Student: The target is an IrrE N-terminal-like domain-containing protein from Clostridia: MNKLFDIYADLHEAGVRMFDCEVGFAKAVTVELDDQFAVFIDPSQLSDSAEEACVVAHEAGHIMTGATHRVDSPLDLITRHERRAERWAIERLLPFDELCCALRAGIREPWELAEHFNLPPEFVVRALHFYQETRGFLCSQTEARNVLAFFGHVDI

The starting nanobody, numbered sequentially along its chain, is: EVQLVESGGGTVQPGGSLRLSCEVSGTDALARKYGWDRQAPGKQRELVATIRQKGRELYADSVKGRFAISRDKDKNTVYLEMNNLKPEDTAVYYCDVNYLSEDGGQFFISWGQGTQVTVSS

This is the structural model for those sequences.
């Protein structure tokens, strides 16, 4: 799957400008001027395309959900905005239906899913916890058992 | 303002090749990103390839392995080499540039007039 291109295409269609530069303080940053957005990406801080996809998708999540904030914003607002952006990125990069299909096919370990989706293992773990929190019970007992057994590194 | 002029389109048989060119001129900019879009009849314009730096090219799955985007800084020209062309590649092709103005105050995107590519058996 060409997830990195797909995110770039989403941003391109939305009128978001994308540039490489040495950001330094972050792997990527979103800037808003008037009604326009740009994402500045620091390639020197990125190890591979899987990491870049996650970083760019997170920035896209802020833009697509309108979850932006100023540096001096209240901590609670910043946390809410970061959560909304993360949800968008998870659902875009690891859609629930695709996760369920992989689990039904016997792809269950975080490292197996990371290879299957070409995503960092730590991102996969965050996505699984997100779906456990937001979806709870899956669409069938078999699927629910497979996902709960996976989350059952904590014995659910 | 940045000006873009596409050329190199035409009619070819399936399996044929074309090389599109996009000459870039105009005002200096702090940063630029180039791409190629296409619009088939009755469809929305879609991104097919993009490049910011050498080695950081991205391609739509539909063209990956067949198309190659490149840039010649000395000639201020962006290219799209299209190989093994298919009827599905028939579209008007547009060069795009995203740029940050020289003073850093505004973001822009510009497109050229487009060049027709027709792949027919």
């Amino acid at each position: 799957m060409n997830k990195l291109f797909d995110i770039y295409a989403d941003l391109h269609e939305a009128g978001v400008r994308m540039f490489d530069c040495e950001v330094g303080f972050a792997k990527a940053v979103t800037v808003e001027l008037d009604d326009q957005f740009a994402v500045f990406i620091d390639p020197s801080q990125l190890s591979d395309s899987a990491e870049e996809a996650c970083v760019v998708a997170h920035e896209a999540g802020h833009i697509m959900t309108g979850a932006t904030h100023r540096v001096d914003s209240p901590l609670d607002l910043i946390t809410r905005h970061e959560r909304r952006a993360e949800r968008w990125a998870i659902e875009r990069l690891l859609p629930f239906d695709e996760l369920c299909c992989a689990l039904r096919a016997g792809i269950r370990e975080p490292w197996e899913l990371a290879e299957h989706f070409n995503l960092p293992p730590e991102f996969v773990v965050r996505a699984l916890h997100f779906y456990q929190e937001t979806r709870g019970f899956l669409c069938s007992q078999t699927e629910a058992r497979n996902v709960l057994a996976f989350f059952g590194h904590v014995d659910i | 303002e940045v000006q873009l002029v596409e050329s190199g389109g035409g009619t070819v048989q399936p399996g044929g090749s074309l090389r599109l060119s996009c000459e870039v001129s105009g005002t200096d900019a702090l940063a630029r990103k180039y791409g190629w879009d296409r619009q088939a009849p009755g469809k929305q314009r879609e991104l097919v390839a993009t490049i910011r730096q050498k080695g950081r090219e991205l391609y739509a799955d539909s063209v990956k392995g067949r198309f190659a985007i490149s840039r010649d800084k000395d000639k201020n020209t962006v290219y799209l080499e299209m190989n093994n062309l298919k009827p599905e590649d028939t579209a008007v092709y547009y060069c795009d540039v995203n740029y940050l103005s020289e003073d850093g105050g505004q973001f822009f995107i510009s497109w050229g007039q487009g060049t027709q590519v027709t792949v027919s058996s």

Tutor: Nothing here is measured; all structures and effects on binding are model predictions.

Student: In the first trial, does L100F in CDR3 gain or lose affinity?

Tutor: It is predicted to lose affinity. Leu100 rests against the target's Phe40, whereas the phenylalanine meets Phe19 instead. The binder's Gln53 and Arg56 also stop packing against target Asp20, so the larger ring may disturb the wider fit. The starting design remains the current lead.

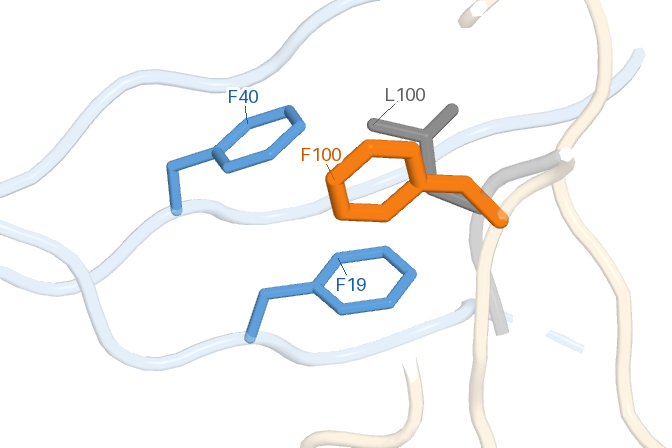
L100F is shown near target Phe19 and Phe40, with the old side chain gray, the new one orange and target residues blue. Throughout, dashed lines are the polar contacts of just the one model drawn; the text follows the consensus of the predictions, so the two can differ.

Student: After G105Y, also in CDR3, how well does it bind?

Tutor: Less well, the model predicts, so the change is dropped. Gly105 only grazes target Leu33. The tyrosine variant cannot be placed reliably on the target, so contacts offer no explanation.

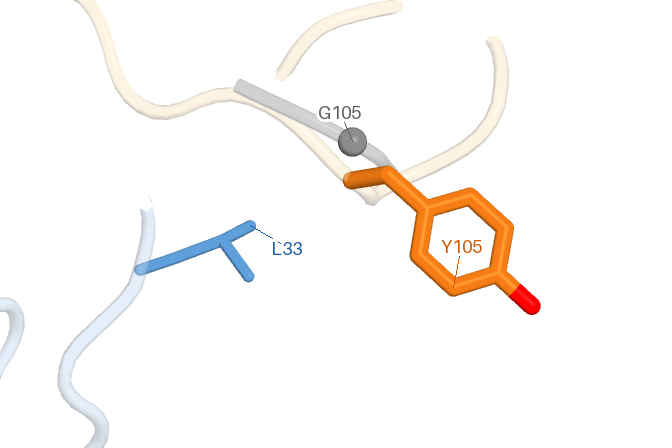
G105Y is shown with target Leu33.

Student: How does K33T in CDR1 compare with the current lead?

Tutor: It outperforms it in predicted affinity and becomes the current lead. Lys33 lies against target Met18, while the shorter threonine hydrogen-bonds to that residue's backbone. A compact polar group seems to suit this spot better than a long, charged one. The gain comes even though binder Arg52 loses its salt bridge to target Glu52, and Gln53 and Arg56 lose their packing against target Asp20.

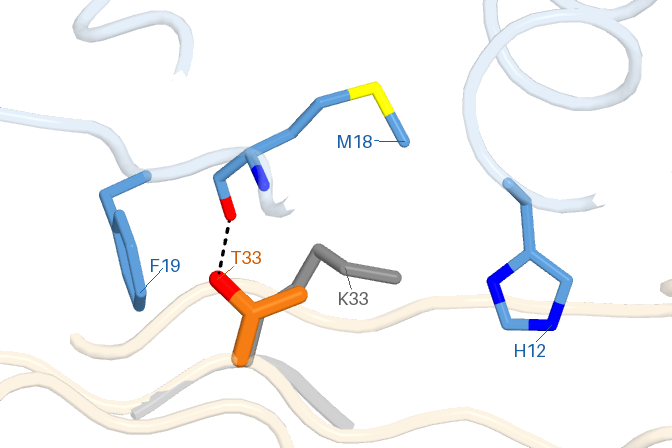
K33T is shown with target His12, Met18 and Phe19.

Student: If we swap in L58F in CDR2 and N98G in CDR3, does the hold change?

Tutor: Yes, the predicted hold is far weaker, and neither change is kept. Leu58 sits against Phe5 and Tyr8 on a target helix, and Asn98 against Arg17 and Phe19 on a strand. The variant has no dependable pose. Crowding at the helix or a gap at the strand could be responsible, but this trial cannot separate them.

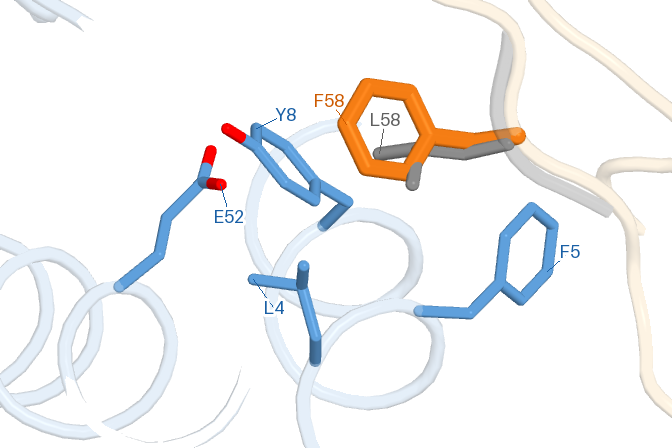
L58F, with the variant laid onto the earlier pose, is shown beside target Leu4, Phe5, Tyr8 and Glu52.

Student: Is R52W in CDR2, with Q106W in CDR3, expected to keep, gain or lose binding?

Tutor: It is expected to lose binding, so both are discarded. Arg52 touches target Tyr8 and forms a salt bridge with Asp20. Tryptophan gives up that charge pairing but spreads over Tyr8, Met18, Phe19 and Asp20. Gln106 brushes target Leu33, while Trp106 leans on Asp34. Meanwhile, binder Asp37 loses contact with target His12, and binder Phe107 with Phe19. The bulky rings may displace other parts of the interface.

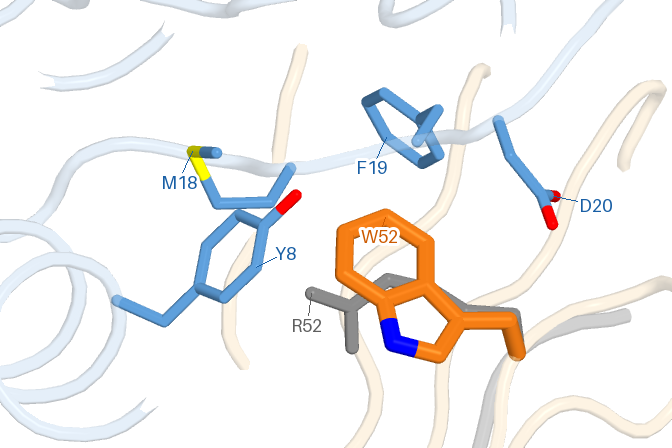
R52W, with the old binder laid onto the new pose, is shown among target Tyr8, Met18, Phe19 and Asp20.

Student: Is binding lower or higher after R32T in CDR1 and L58N?

Tutor: Much lower in the prediction, and the current lead stays. Position 32 hardly reaches target Phe19 with either side chain. Asn58 still meets Phe5 and Tyr8, but a polar amide is probably a poor substitute for leucine against aromatic rings. Binder Asp37 and Ile109 also lose their contacts with target His12 and Arg17, respectively. Either change could contribute.

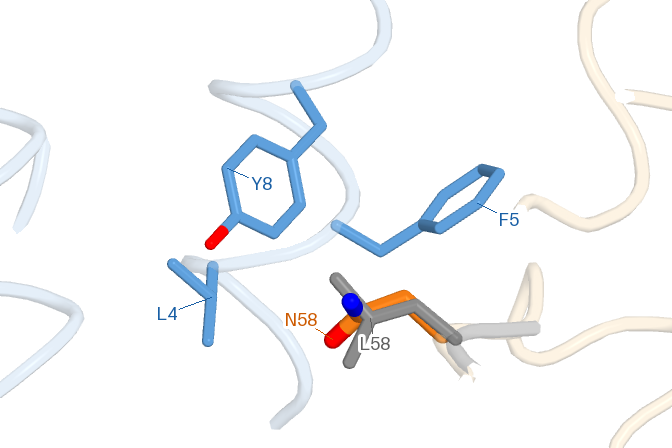
L58N is shown with target Leu4, Phe5 and Tyr8.

Student: Does R52M, with F107I in CDR3, gain or lose affinity?

Tutor: It gains predicted affinity, and both changes enter the current lead. Met52 trades arginine's salt bridge for packing against target Tyr8, Met18, Phe19 and Asp20. Tryptophan reaches the same residues, but flexible methionine may fit them more easily. Ile107 keeps target Arg17, Leu33 and Ala38 while giving up the ring's contacts with Phe19, Val31, Phe37 and Phe40. Broader contact is evidently not always favored, though neither change can take the credit alone.

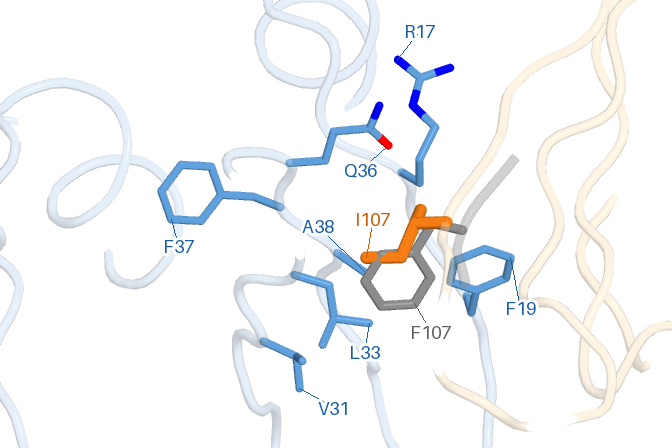
F107I is shown with target Arg17, Phe19, Val31, Leu33, Gln36, Phe37 and Ala38.

Student: After L100F on this current lead, how well does it bind?

Tutor: About as well as before, by prediction, so Leu100 stays. This time the phenylalanine keeps target Phe40 while adding Phe19, and binder Ile107 reaches target Phe37. Perhaps the smaller residue at 107 leaves room for the ring. The same change can fare differently once its surroundings change.

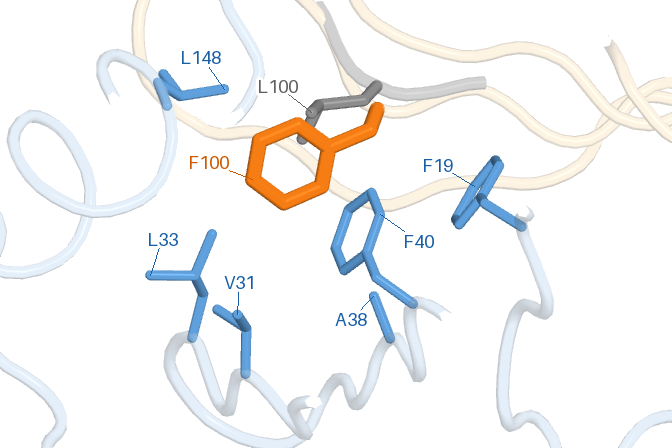
L100F, with the old binder laid onto the new pose, is shown near target Phe19, Val31, Leu33, Ala38 and Phe40.

Student: How does G105L compare with the current lead?

Tutor: It matches it closely in computed affinity and is not adopted. Like glycine, leucine only skims target Leu33, so the added hydrophobic bulk seems to find little to bury itself against.

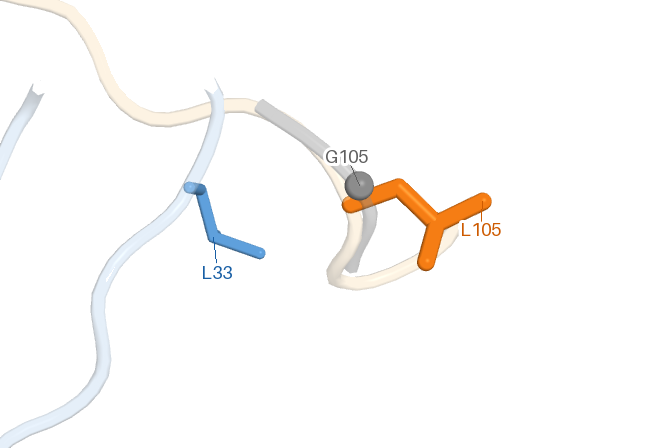
G105L is shown beside target Leu33.

Student: If we swap in M52H and the CDR3 change Y99Q, does the hold change?

Tutor: Yes, it loses hold in the model, and both are set aside. His52 retains target Tyr8, Met18 and Asp20 and adds a hydrogen bond to Asp20, but lacks methionine's contact with Phe19. Binder Leu100 now touches Phe19, while position 99 stays at its fringe. The new bond may not repay the lost nonpolar packing, although Y99Q could also matter.

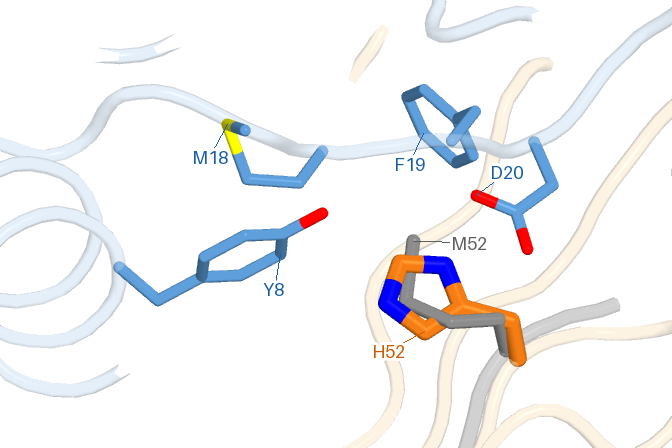
M52H is shown with target Tyr8, Met18, Phe19 and Asp20.

Student: Is L58V with N98K expected to keep, gain or lose binding?

Tutor: It is expected to lose a great deal, so neither is kept. Leu58 here spans target Leu4, Phe5 and Tyr8, and the shorter valine misses Leu4. Lys98 still lies along target Arg17 and Phe19, but exchanges asparagine's hydrogen bond to Arg17 for a bond and packing with His12. Thinner helix coverage and a positive charge beside Arg17 are both plausible costs.

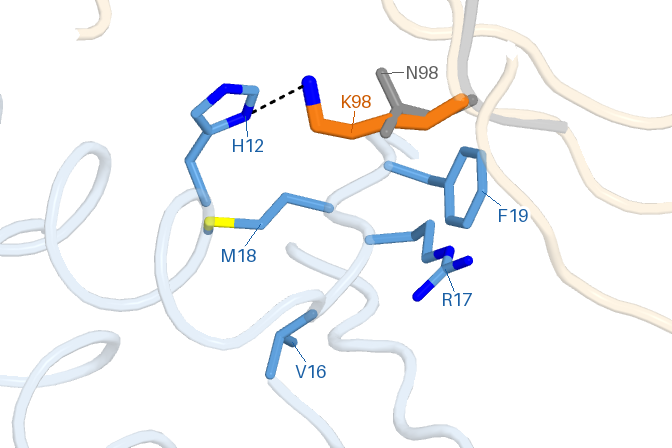
N98K is shown with target His12, Val16, Arg17, Met18 and Phe19.

Student: Is binding lower or higher after L58I and the CDR3 change G104M?

Tutor: Far lower, according to the model, so the current lead stands. Position 104 makes only glancing contact with target Leu33 either way. Isoleucine is leucine's size but branches nearer the backbone, and it keeps Phe5 and Tyr8 while losing Leu4. That suggests shape matters at 58, though losing a flexible glycine from the loop could hurt too.

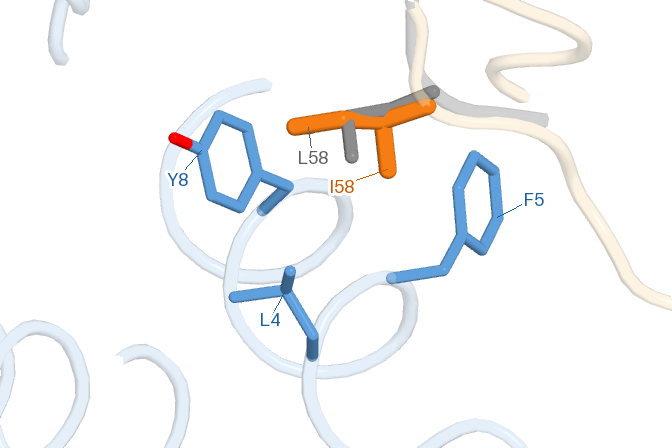
L58I is shown against target Leu4, Phe5 and Tyr8.

Student: Does Y59R in CDR2, with N98S, gain or lose affinity?

Tutor: Neither; predicted affinity is conserved, and the pair is not carried forward. Tyr59's backbone hydrogen bond to target Asn2 disappears, and Arg59 scarcely reaches Phe5. Ser98 stays against target Arg17 and Phe19 without the hydrogen bond to Arg17, and binder Met52 loses Phe19. These particular contacts appear dispensable here, unless the changes offset each other.

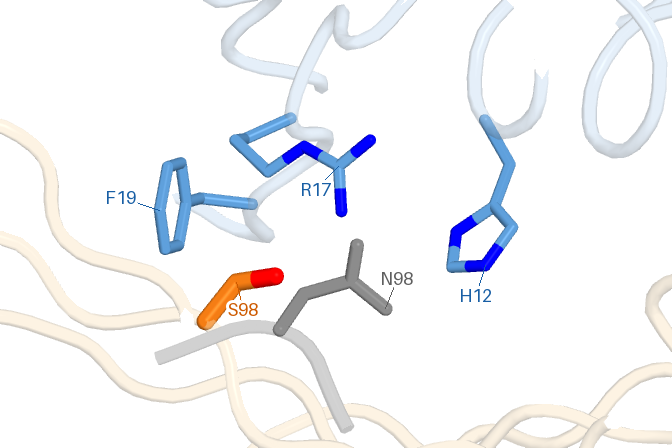
N98S is shown with target His12, Arg17 and Phe19.

Student: After R56T in CDR2 and I109L in CDR3, how well does it bind?

Tutor: Much less well in the model, so both are dropped. Arg56 forms salt bridges with target Asp20 and Glu52, hydrogen-bonds to Tyr8 and rests against Pro43. Threonine replaces all that with hydrogen bonds to Asp20, which binder Gln53 and Lys54 now also engage through backbone bonds. Position 109 touches target Arg17 either way. The likelier cause is losing a long, positive side chain at this acidic patch.

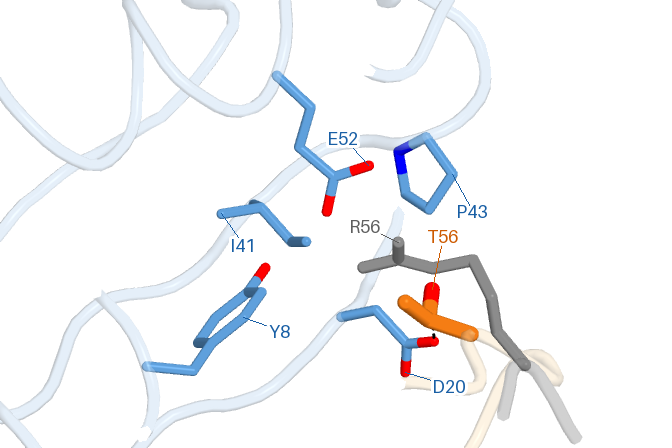
R56T is shown with target Tyr8, Asp20, Ile41, Pro43 and Glu52.

Student: How does K54S in CDR2, with F108L in CDR3, compare with the current lead?

Tutor: It outperforms it in predicted binding, and both are kept. Lys54's salt bridge to target Glu22 gives way to hydrogen bonds from Ser54 to Asp20, including a backbone bond. Binder Gln53 also gains a backbone bond to Asp20, Leu47 meets target Ala9, and Leu100 meets Phe19. Position 108 remains marginal to target Arg17. Serine may let CDR2 settle against Asp20, this time with Arg56 intact, but its effect is not isolated.

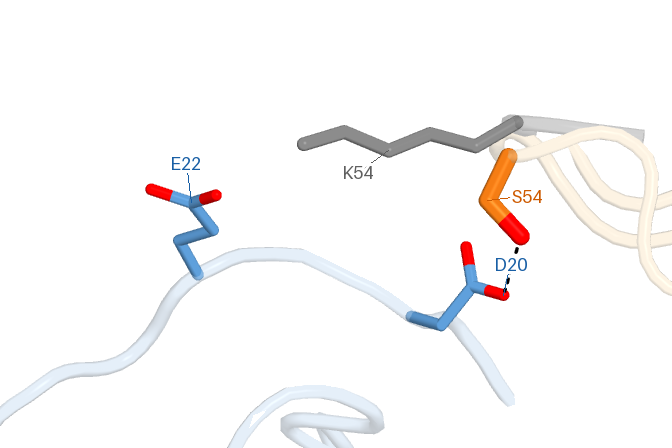
K54S is shown with target Asp20 and Glu22.

Student: Which design is best overall?

Tutor: The one carrying K33T, R52M, K54S, F107I and F108L. Its predicted binding is far better than the starting design's, and its interface is modelled with confidence: EVQLVESGGGTVQPGGSLRLSCEVSGTDALARTYGWDRQAPGKQRELVATIMQSGRELYADSVKGRFAISRDKDKNTVYLEMNNLKPEDTAVYYCDVNYLSEDGGQILISWGQGTQVTVSS

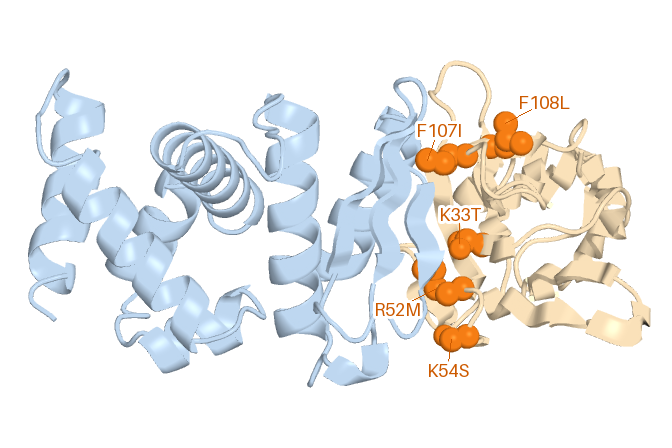
The whole final complex shows the target in pale blue, the binder in pale orange and the changed side chains as orange spheres.

Student: What does this target want from a binder?

Tutor: The predictions favor hydrophobic cover for the target's helix around Leu4, Phe5, Tyr8 and Ala9, supplied by binder Leu58 and framework Leu47. Every variant replacing Leu58 fares far worse, though each carries a second change.

Along the target's strand from Arg17 to Asp20, they favor a small hydrogen-bonding threonine at binder position 33, the only gain traced to a single change. Flexible, nonpolar Met52 and small, polar Ser54 feature in improved pairs, while Asn98 or serine can sit beside Arg17. The acidic Asp20 and Glu52 appear to want the reach and charge of binder Arg56. Around target Phe19, Leu33, Ala38 and Phe40, medium-sized hydrophobic Leu100 and Ile107 suffice.

The predictions argue against replacing Leu58 or Arg56, adding large rings at 52, 105 or 106, and assuming that an extra hydrogen bond makes up for lost packing or charge pairing.